# Shaping an antibody to a MoaD/ThiS family protein

How do you grip a small protein whose surface mixes charged side chains, aromatic rings and stretches of loop? Burying greasy atoms is usually favorable, but every polar group stripped of water needs a new partner. That is our problem with this bacterial MoaD/ThiS family protein.

Here is the target: MQVNVKLLGWMREFLGDGIAHFDDKDFELAEGHTLGELINTLGFRTETPFMTMQNGDRVVDSVLDTTVIKDGDKIVFVPPLKGG

And here is our starting antibody Fv: VH: QVQLVQSGAEVKKPGASVKVSCKASGYTFTSSLIHWVRQAPGQGLEWMGTISPDDDYENYAQKFQGRVSMTRDTSTSTVYMELSSLRYEDTAVYYCARRSYYYINNTIPRVIQAFAYWGQGTLVTVSS VL: QSVLTQPASVSGSPGQSITISCTGTSSDIGDNNYLSWYQQHPGKAPKLMIYEVSKRPSGVSSRFSGSKSGNTASLTISGLQAEDEADYYCFSYPGNNSFVFGGGTKLTVL

Co-folded model of the target and the binder:
């Protein structure tokens, strides 16, 4: 299945070199892949807290490992606010 | 090839400020955080802070809060570290550094969580 | 405050193997695989020798190997050569922009 992923701000580093500002990246994932598995695969689980959006809806941290990604999903990860 | 080229050595008096530059080349400047690490003579490595080159993210070690400021200029692919209220113990070599990445199965990027690229270092001497 | 403890110095003869230890907490070492080693010759910037406990960057000799057991990481250098004489630092990234260096170990090749 195809999934579109965007990491905002300093988190964009986890999409690798050559990703332009505000660009996203498409991934081919196995059916039944969860948001938690995607986070582990890209290697930023250690960067908590961050905010997860699935098709514009907030997904709370406690359900990331059980939230299934669907074909054509748009996933956005947002770093924590800097106190403002 | 990735290069980080720093400004030249500086001699300062106690109470002054110093601003060290780090010019990046060989990669997309906005794609990687830049870190600053210092090393006093005969001493170990000490992380000072991190700056994002393309947003307003900055993170400073608690020891340097209030004395360190990091800025960037994307038009010249350069970051700056300024340390104020200099003391004799601030005599050190100051490095800029960045992380790198590898690819899992040639498709999935993974950040190497270590500083793979370093500038040549800038000696700052605080002397009266 | 996190601290990574290394011996101040170690020594070995050409051709021998030596091991440099790095001891920390479970969050810095035991439960964390973002653990690295740097080599630094006098007057030079540090060079990344090992990352993710045991992986070598391209161009690093297979004489350098890394491992960990519990809260102790180890760098092993086999077939010691004169050019291995340097300072060695362990480094841990447990996450959330927390960067932890060891105090460093001076390796002398006698």
């Amino acid at each position: 299945m195809q999934v579109n992923v965007k990491l905002l701000g300093w988190m964009r580093e986890f999409l690798g070199d050559g990703i332009a500002h505000f660009d996203d990246k498409d991934f081919e994932l196995a059916e039944g892949h969860t948001l938690g598995e995607l986070i582990n695969t890209l290697g930023f689980r250690t960067e908590t807290p961050f905010m997860t959006m699935q098709n514009g809806d907030r997904v709370v941290d406690s359900v990331l490992d059980t939230t299934v990604i669907k074909d054509g999903d748009k996933i956005v990860f947002v770093p924590p606010l800097k106190g403002g | 090839q990735v290069q980080l080229v720093q400004s030249g050595a500086e001699v300062k008096k106690p109470g002054a400020s110093v601003k060290v530059s780090c010019k990046a080349s060989g990669y997309t400047f906005t794609s990687s955080l830049i870190h600053w690490v210092r090393q006093a003579p005969g001493q170990g490595l000490e992380w000072m802070g991190t700056i994002s080159p393309d947003d307003d993210y900055e993170n400073y070690a608690q020891k340097f809060q209030g004395r360190v400021s990091m800025t960037r200029d994307t038009s010249t692919s350069t970051v700056y570290m300024e340390l104020s209220s200099l003391r004799y113990e601030d005599t050190a070599v100051y490095y800029c550094a960045r992380r790198s990445y590898y690819y899992i199965n040639n498709t999935i990027p993974r950040v190497i969580q270590a500083f793979a690229y370093w500038g040549q270092g800038t000696l700052v001497t605080v002397s009266s | 405050q996190s601290v990574l403890t290394q011996p101040a110095s170690v020594s070995g003869s050409p051709g021998q193997s030596i091991t440099i230890s790095c001891t920390g907490t479970s969050s810095d070492i035991g439960d964390n695989n973002y653990l690295s080693w740097y080599q630094q010759h006098p007057g030079k910037a540090p060079k990344l020798m090992i990352y993710e406990v045991s992986k070598r960057p391209s161009g690093v000799s297979s004489r350098f190997s890394g491992s960990k057991s519990g809260n102790t990481a180890s760098l092993t250098i086999s077939g010691l050569q004169a050019e291995d004489e340097a300072d060695y630092y362990c480094f841990s990234y447990p996450g959330n922009n927390s960067f932890v260096f060891g105090g460093g170990t001076k390796l002398t090749v006698l």

Numbering runs sequentially along each chain, without an antibody numbering scheme. Nothing here is measured in a laboratory: both the structures and the outcomes are computed. Each candidate is built on, and compared with, the best so far, which we will call the working design.

## 1. Heavy-chain position 57

We begin in CDR-H2, with Y to F at heavy-chain position 57. With this introduced, predicted affinity holds steady. Either ring rests against the target's W10, suggesting that the hydroxyl adds little. We keep the tyrosine.

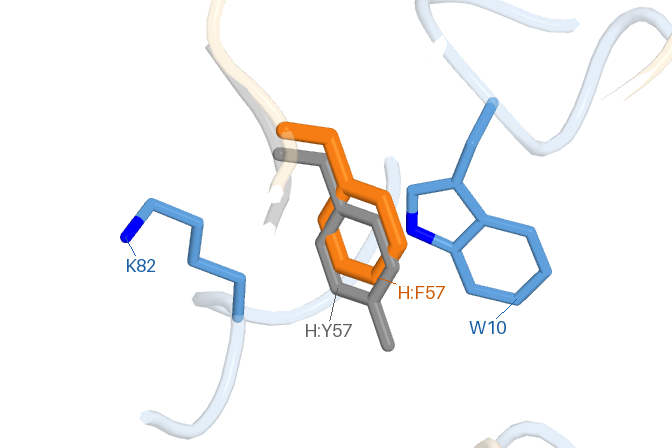
Y to F at heavy-chain position 57 beside target W10 and K82, with the old side chain gray, the new one orange and target residues blue. In every panel, a dashed line is a polar contact in that particular model; the text counts only contacts that most of the models share.

## 2. Heavy-chain position 104

The candidate bearing I to V at heavy-chain position 104, in CDR-H3, performs like the working design in the prediction. Isoleucine only grazes the target's T41, while valine settles against it. Neighboring contacts shift both ways, with no apparent net benefit, so isoleucine stays.

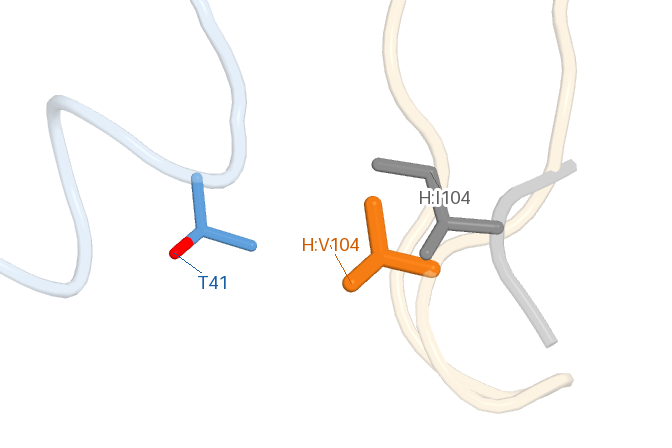
I to V at heavy-chain position 104, with target T41.

## 3. Light-chain position 96

In CDR-L3, N to G at light-chain position 96 leaves an equally good predicted binder. Asparagine lies against the target's E47 and hydrogen-bonds to E47 and the T48 backbone. Glycine trades all that for a backbone-to-backbone bond with target T46. The side chain appears dispensable, but the working design is unchanged.

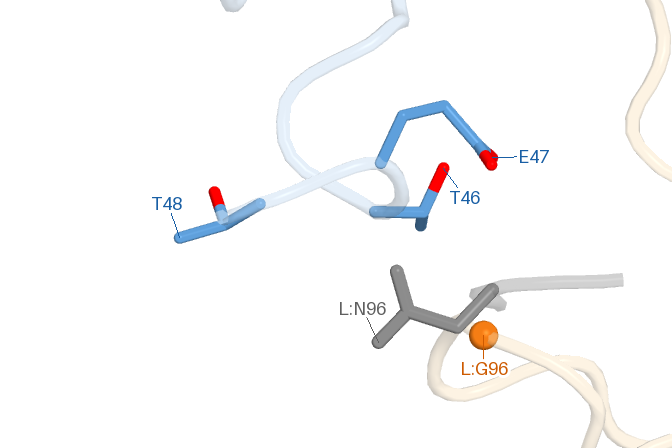
N to G at light-chain position 96, with target T46, E47 and T48.

## 4. Heavy-chain position 32

Carrying S to H at heavy-chain position 32, in CDR-H1, the candidate improves in predicted binding. Serine hardly reaches the target's E13, whereas histidine lies against both E13 and D17 and hydrogen-bonds to them. Next door, heavy-chain S31 gives up target D17 for the backbone of G18 and I19. A larger side chain able to donate hydrogen bonds plausibly suits this acidic patch. This becomes our working design.

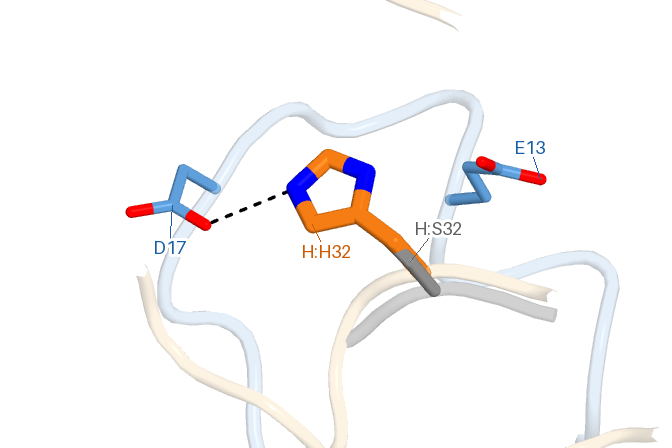
S to H at heavy-chain position 32, with target E13 and D17.

## 5. Heavy-chain position 113 and light-chain position 95

Now we pair Q to V at heavy-chain position 113 with G to K at light-chain position 95, in CDR-H3 and CDR-L3. With these introduced, predicted affinity falls. Glutamine brushes the target's F14, G43 and E47, while valine makes no lasting contact. Glycine skims target T46 and E47; lysine skims only T46, forming no salt bridge. We cannot divide the blame, and we keep neither.

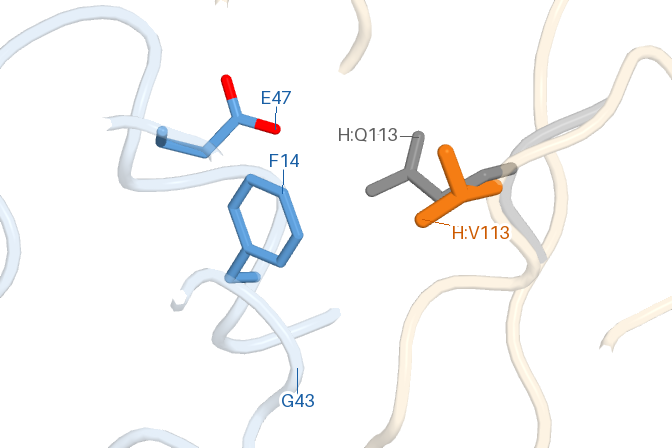
Q to V at heavy-chain position 113, with target F14, G43 and E47.

## 6. Heavy-chain position 108

The candidate bearing I to H at heavy-chain position 108, in CDR-H3, is predicted to underperform the working design. Both side chains sit against the target's F27 and T41, so the contacts alone do not explain it. Perhaps partly burying a polar ring costs more than burying a hydrocarbon. Isoleucine stays.

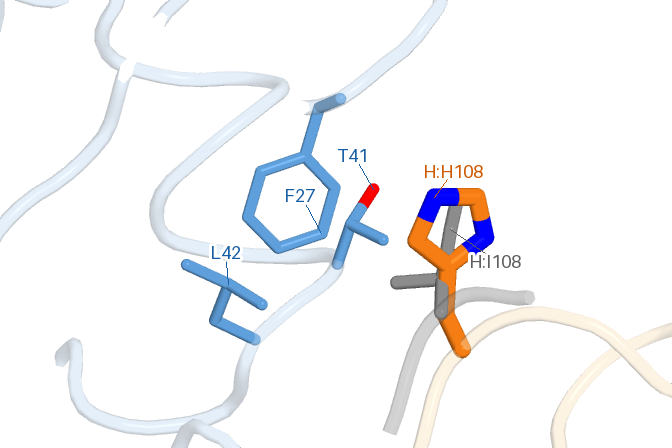
I to H at heavy-chain position 108, with target F27, T41 and L42.

## 7. Heavy-chain positions 32 and 110

Together, H to K at heavy-chain position 32 and R to F at heavy-chain position 110, in CDR-H3, leave a weaker predicted binder. Lysine still touches the target's E13 and D17 but lacks histidine's hydrogen bonds, and heavy-chain S31 releases the backbone of target G18 and I19. Phenylalanine meets target L42 and G43 but cannot replace arginine's bond to the N40 backbone. Either loss could matter, and we drop both substitutions.

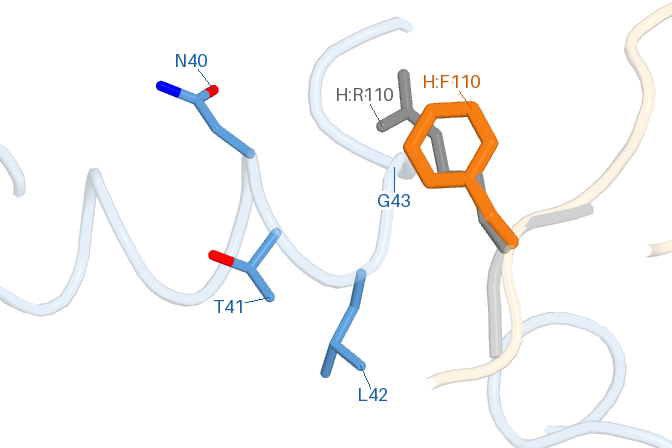
R to F at heavy-chain position 110, with target N40, T41, L42 and G43.

## 8. Heavy-chain position 109

Carrying P to E at heavy-chain position 109, in CDR-H3, the candidate gains in predicted binding. Proline nestles against the target's L15, G16 and F27. Glutamate instead forms a salt bridge with target K25 and a hydrogen bond to the D17 backbone. Notice that it also comes close to the negative charge of D17. The new pairing apparently outweighs that repulsion, though removing proline may also relax the loop. We carry it forward.

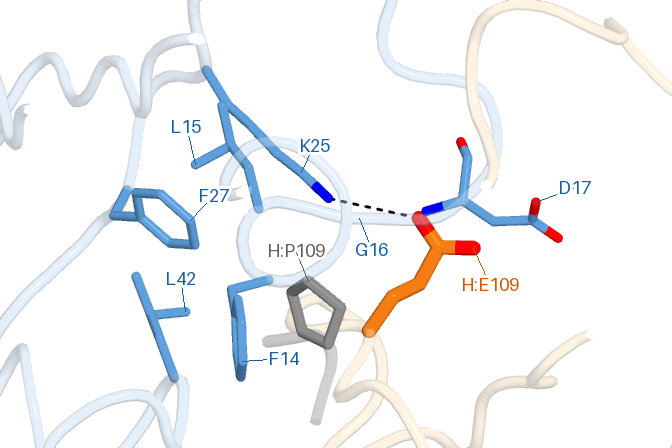
P to E at heavy-chain position 109, with target residues including L15, G16, D17, K25 and F27.

## 9. Light-chain positions 96 and 97

Back in CDR-L3, we combine N to H at light-chain position 96 with N to F at position 97. With these introduced, predicted affinity rises. Histidine retains the contacts with target E47 and T48 and adds a bond to the T46 backbone. Phenylalanine, like the asparagine before it, touches target W10, but offers a broader nonpolar face. Heavy-chain R98 also gains a salt bridge to target D17. Neither substitution can claim the credit alone, and both join the working design.

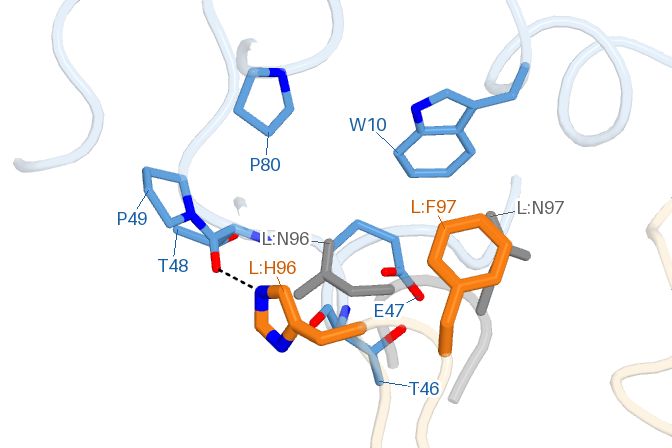
N to H at light-chain position 96 and N to F at 97, with target residues including W10, T46, E47 and T48.

## 10. Heavy-chain position 101

The candidate bearing Y to V at heavy-chain position 101, in CDR-H3, falls short of the working design in the prediction. Tyrosine spreads across the target's E13, G16 and D17, bonding to the backbone of E13 and G16. Valine just grazes G16 and D17, probably because it is too short, and its side chain cannot hydrogen-bond. Tyrosine stays.

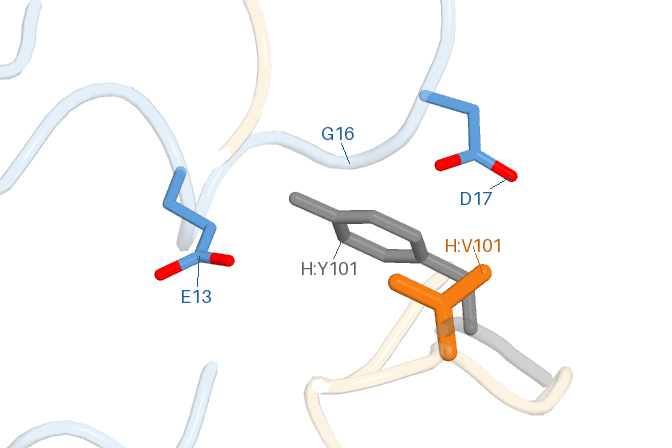
Y to V at heavy-chain position 101, with target E13, G16 and D17.

## 11. Heavy-chain positions 32 and 110

H to N at heavy-chain position 32, with R to Q at heavy-chain position 110, yields a weaker predicted binder. Asparagine holds the target's E13 but loses D17 and G18, and heavy-chain S31 again lets go of the target backbone. Glutamine merely skirts target N40 through G43, without arginine's hydrogen bond. Shorter reach may hurt at either position or both. We keep neither.

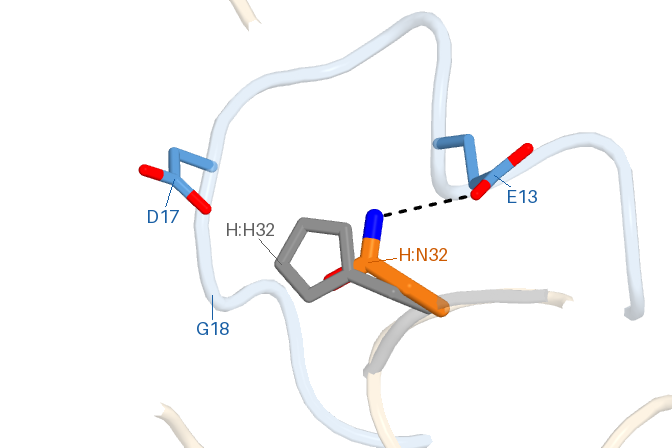
H to N at heavy-chain position 32, with target E13, D17 and G18.

## 12. Light-chain position 96

Carrying H to R at light-chain position 96, the candidate is essentially unchanged in predicted binding. Arginine keeps the contacts with target E47 and T48, loses the bond to T46, and forms no salt bridge. Along with the glycine result, this suggests a tolerant position, and hints that light-chain F97 matters more in the earlier pair. Histidine stays.

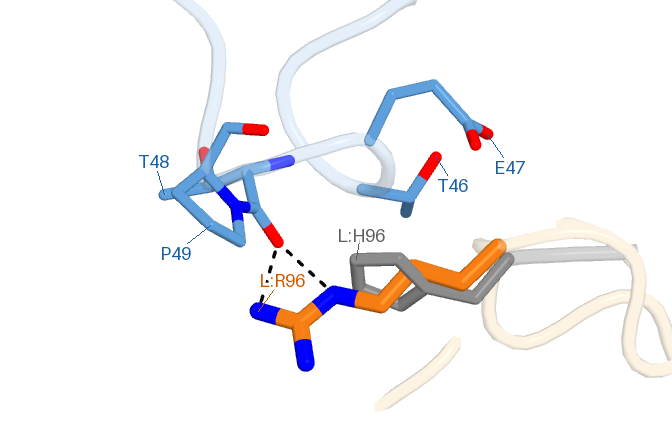
H to R at light-chain position 96, with target T46, E47, T48 and P49.

## 13. Light-chain position 34

With Y to T introduced at light-chain position 34, in CDR-L1, predicted affinity falls sharply. Tyrosine leans on the target's T46 and hydrogen-bonds to the G43 backbone. Threonine also has a hydroxyl, but scarcely reaches T46. Elsewhere, heavy-chain R98 loses its salt bridge and heavy-chain H32 its bond to target G18, so the ring may help position the whole Fv. We keep the tyrosine.

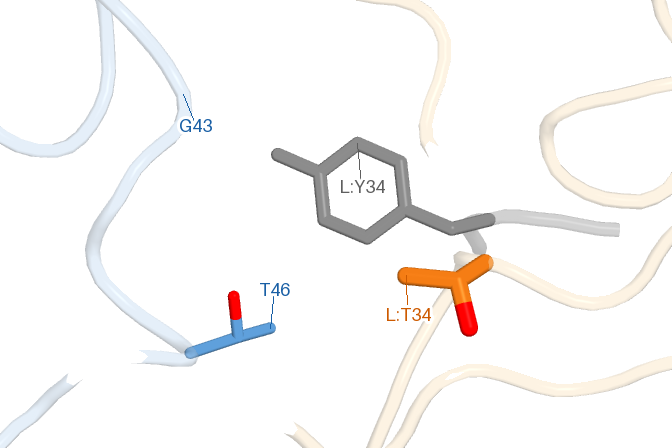
Y to T at light-chain position 34, with target G43 and T46.

## 14. Heavy-chain position 111

The candidate bearing V to L at heavy-chain position 111, in CDR-H3, is predicted to outperform the working design. At this stage valine contacts only the target's F14, while leucine covers both F14 and E13. The extra carbon probably fills the space against this helix more snugly. We adopt it.

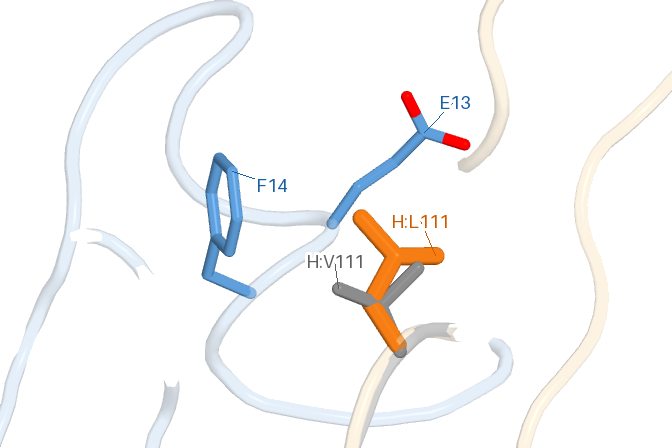
V to L at heavy-chain position 111, with target E13 and F14.

## 15. Light-chain position 94

In CDR-L3, P to S at light-chain position 94 leaves predicted binding about where it stands. Both residues make only glancing contact with the target's T46, and the small losses at neighboring residues seem to cost little. Proline stays.

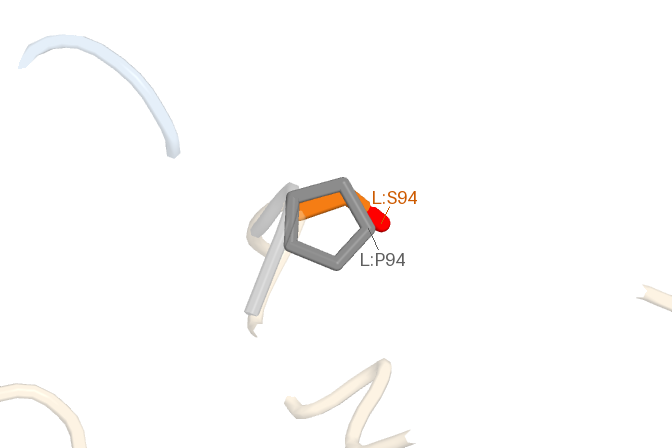
P to S at light-chain position 94, with no target residue close enough to be drawn.

## 16. Heavy-chain position 32

Carrying H to Y at heavy-chain position 32, the candidate matches the working design in predicted binding. Tyrosine preserves the hydrogen bonds to target D17 and the G18 backbone, while leaning on G18 instead of D17. A ring that donates hydrogen bonds seems to be the useful common feature. We keep histidine.

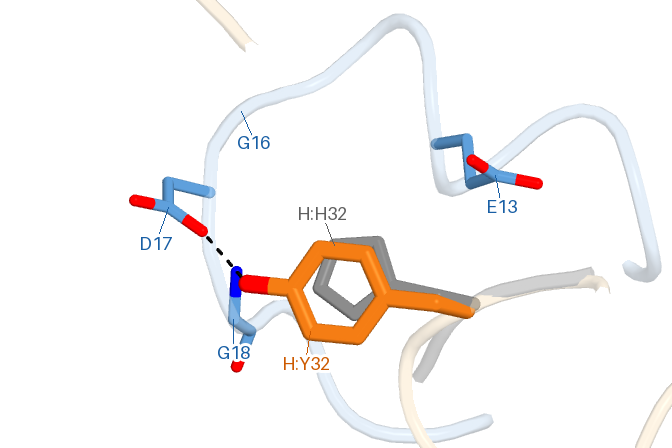
H to Y at heavy-chain position 32, with target E13, G16, D17 and G18.

## What this target wants

The best design is candidate 14, combining heavy-chain H32, E109 and L111 with light-chain H96 and F97. It is predicted to bind far better than the starting antibody, with a confidently modelled interface.

Here is its sequence: VH: QVQLVQSGAEVKKPGASVKVSCKASGYTFTSHLIHWVRQAPGQGLEWMGTISPDDDYENYAQKFQGRVSMTRDTSTSTVYMELSSLRYEDTAVYYCARRSYYYINNTIERLIQAFAYWGQGTLVTVSS VL: QSVLTQPASVSGSPGQSITISCTGTSSDIGDNNYLSWYQQHPGKAPKLMIYEVSKRPSGVSSRFSGSKSGNTASLTISGLQAEDEADYYCFSYPGHFSFVFGGGTKLTVL

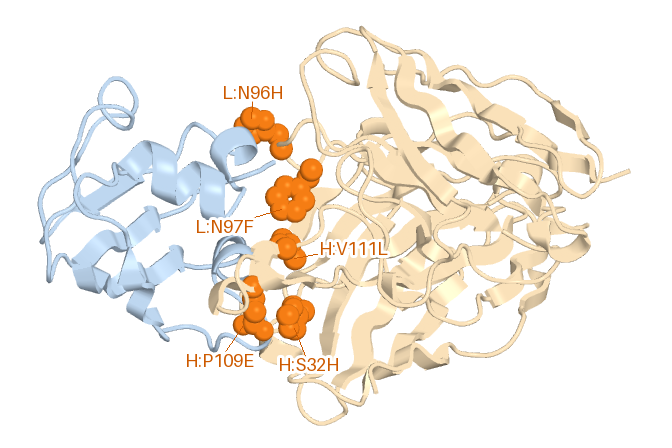
The whole final complex, with the target pale blue, the binder pale orange and side chains that differ from the start as orange spheres.

Around the target's E13 to G18 stretch, the predictions favor rings that hydrogen-bond: histidine or tyrosine at heavy-chain 32 and tyrosine at heavy-chain 101. They also favor tyrosine at light-chain 34, reaching target G43 and T46, and glutamate at heavy-chain 109, facing target K25. Heavy-chain D54, R98 and R99 form salt bridges with target R12, D17 and E13, respectively, and light-chain Y93 bonds to target E47, although these positions are untested.

On the nonpolar surfaces, the predictions favor leucine at heavy-chain 111 against target F14 and isoleucine at heavy-chain 108 against target F27. Target W10 accepts either tyrosine or phenylalanine at heavy-chain 57, and may welcome phenylalanine at light-chain 97. Heavy-chain 104 and light-chain 94 and 96 tolerate the changes tried.

Above all, the predictions argue against shrinking light-chain Y34, and also against shrinking heavy-chain Y101 or putting histidine at heavy-chain 108. Replacing heavy-chain R110, heavy-chain Q113 or light-chain G95 calls for caution, though that evidence comes only from paired substitutions. In these models, an opposite charge nearby is no guarantee of a gain: a side chain needs the reach and shape to meet its partner.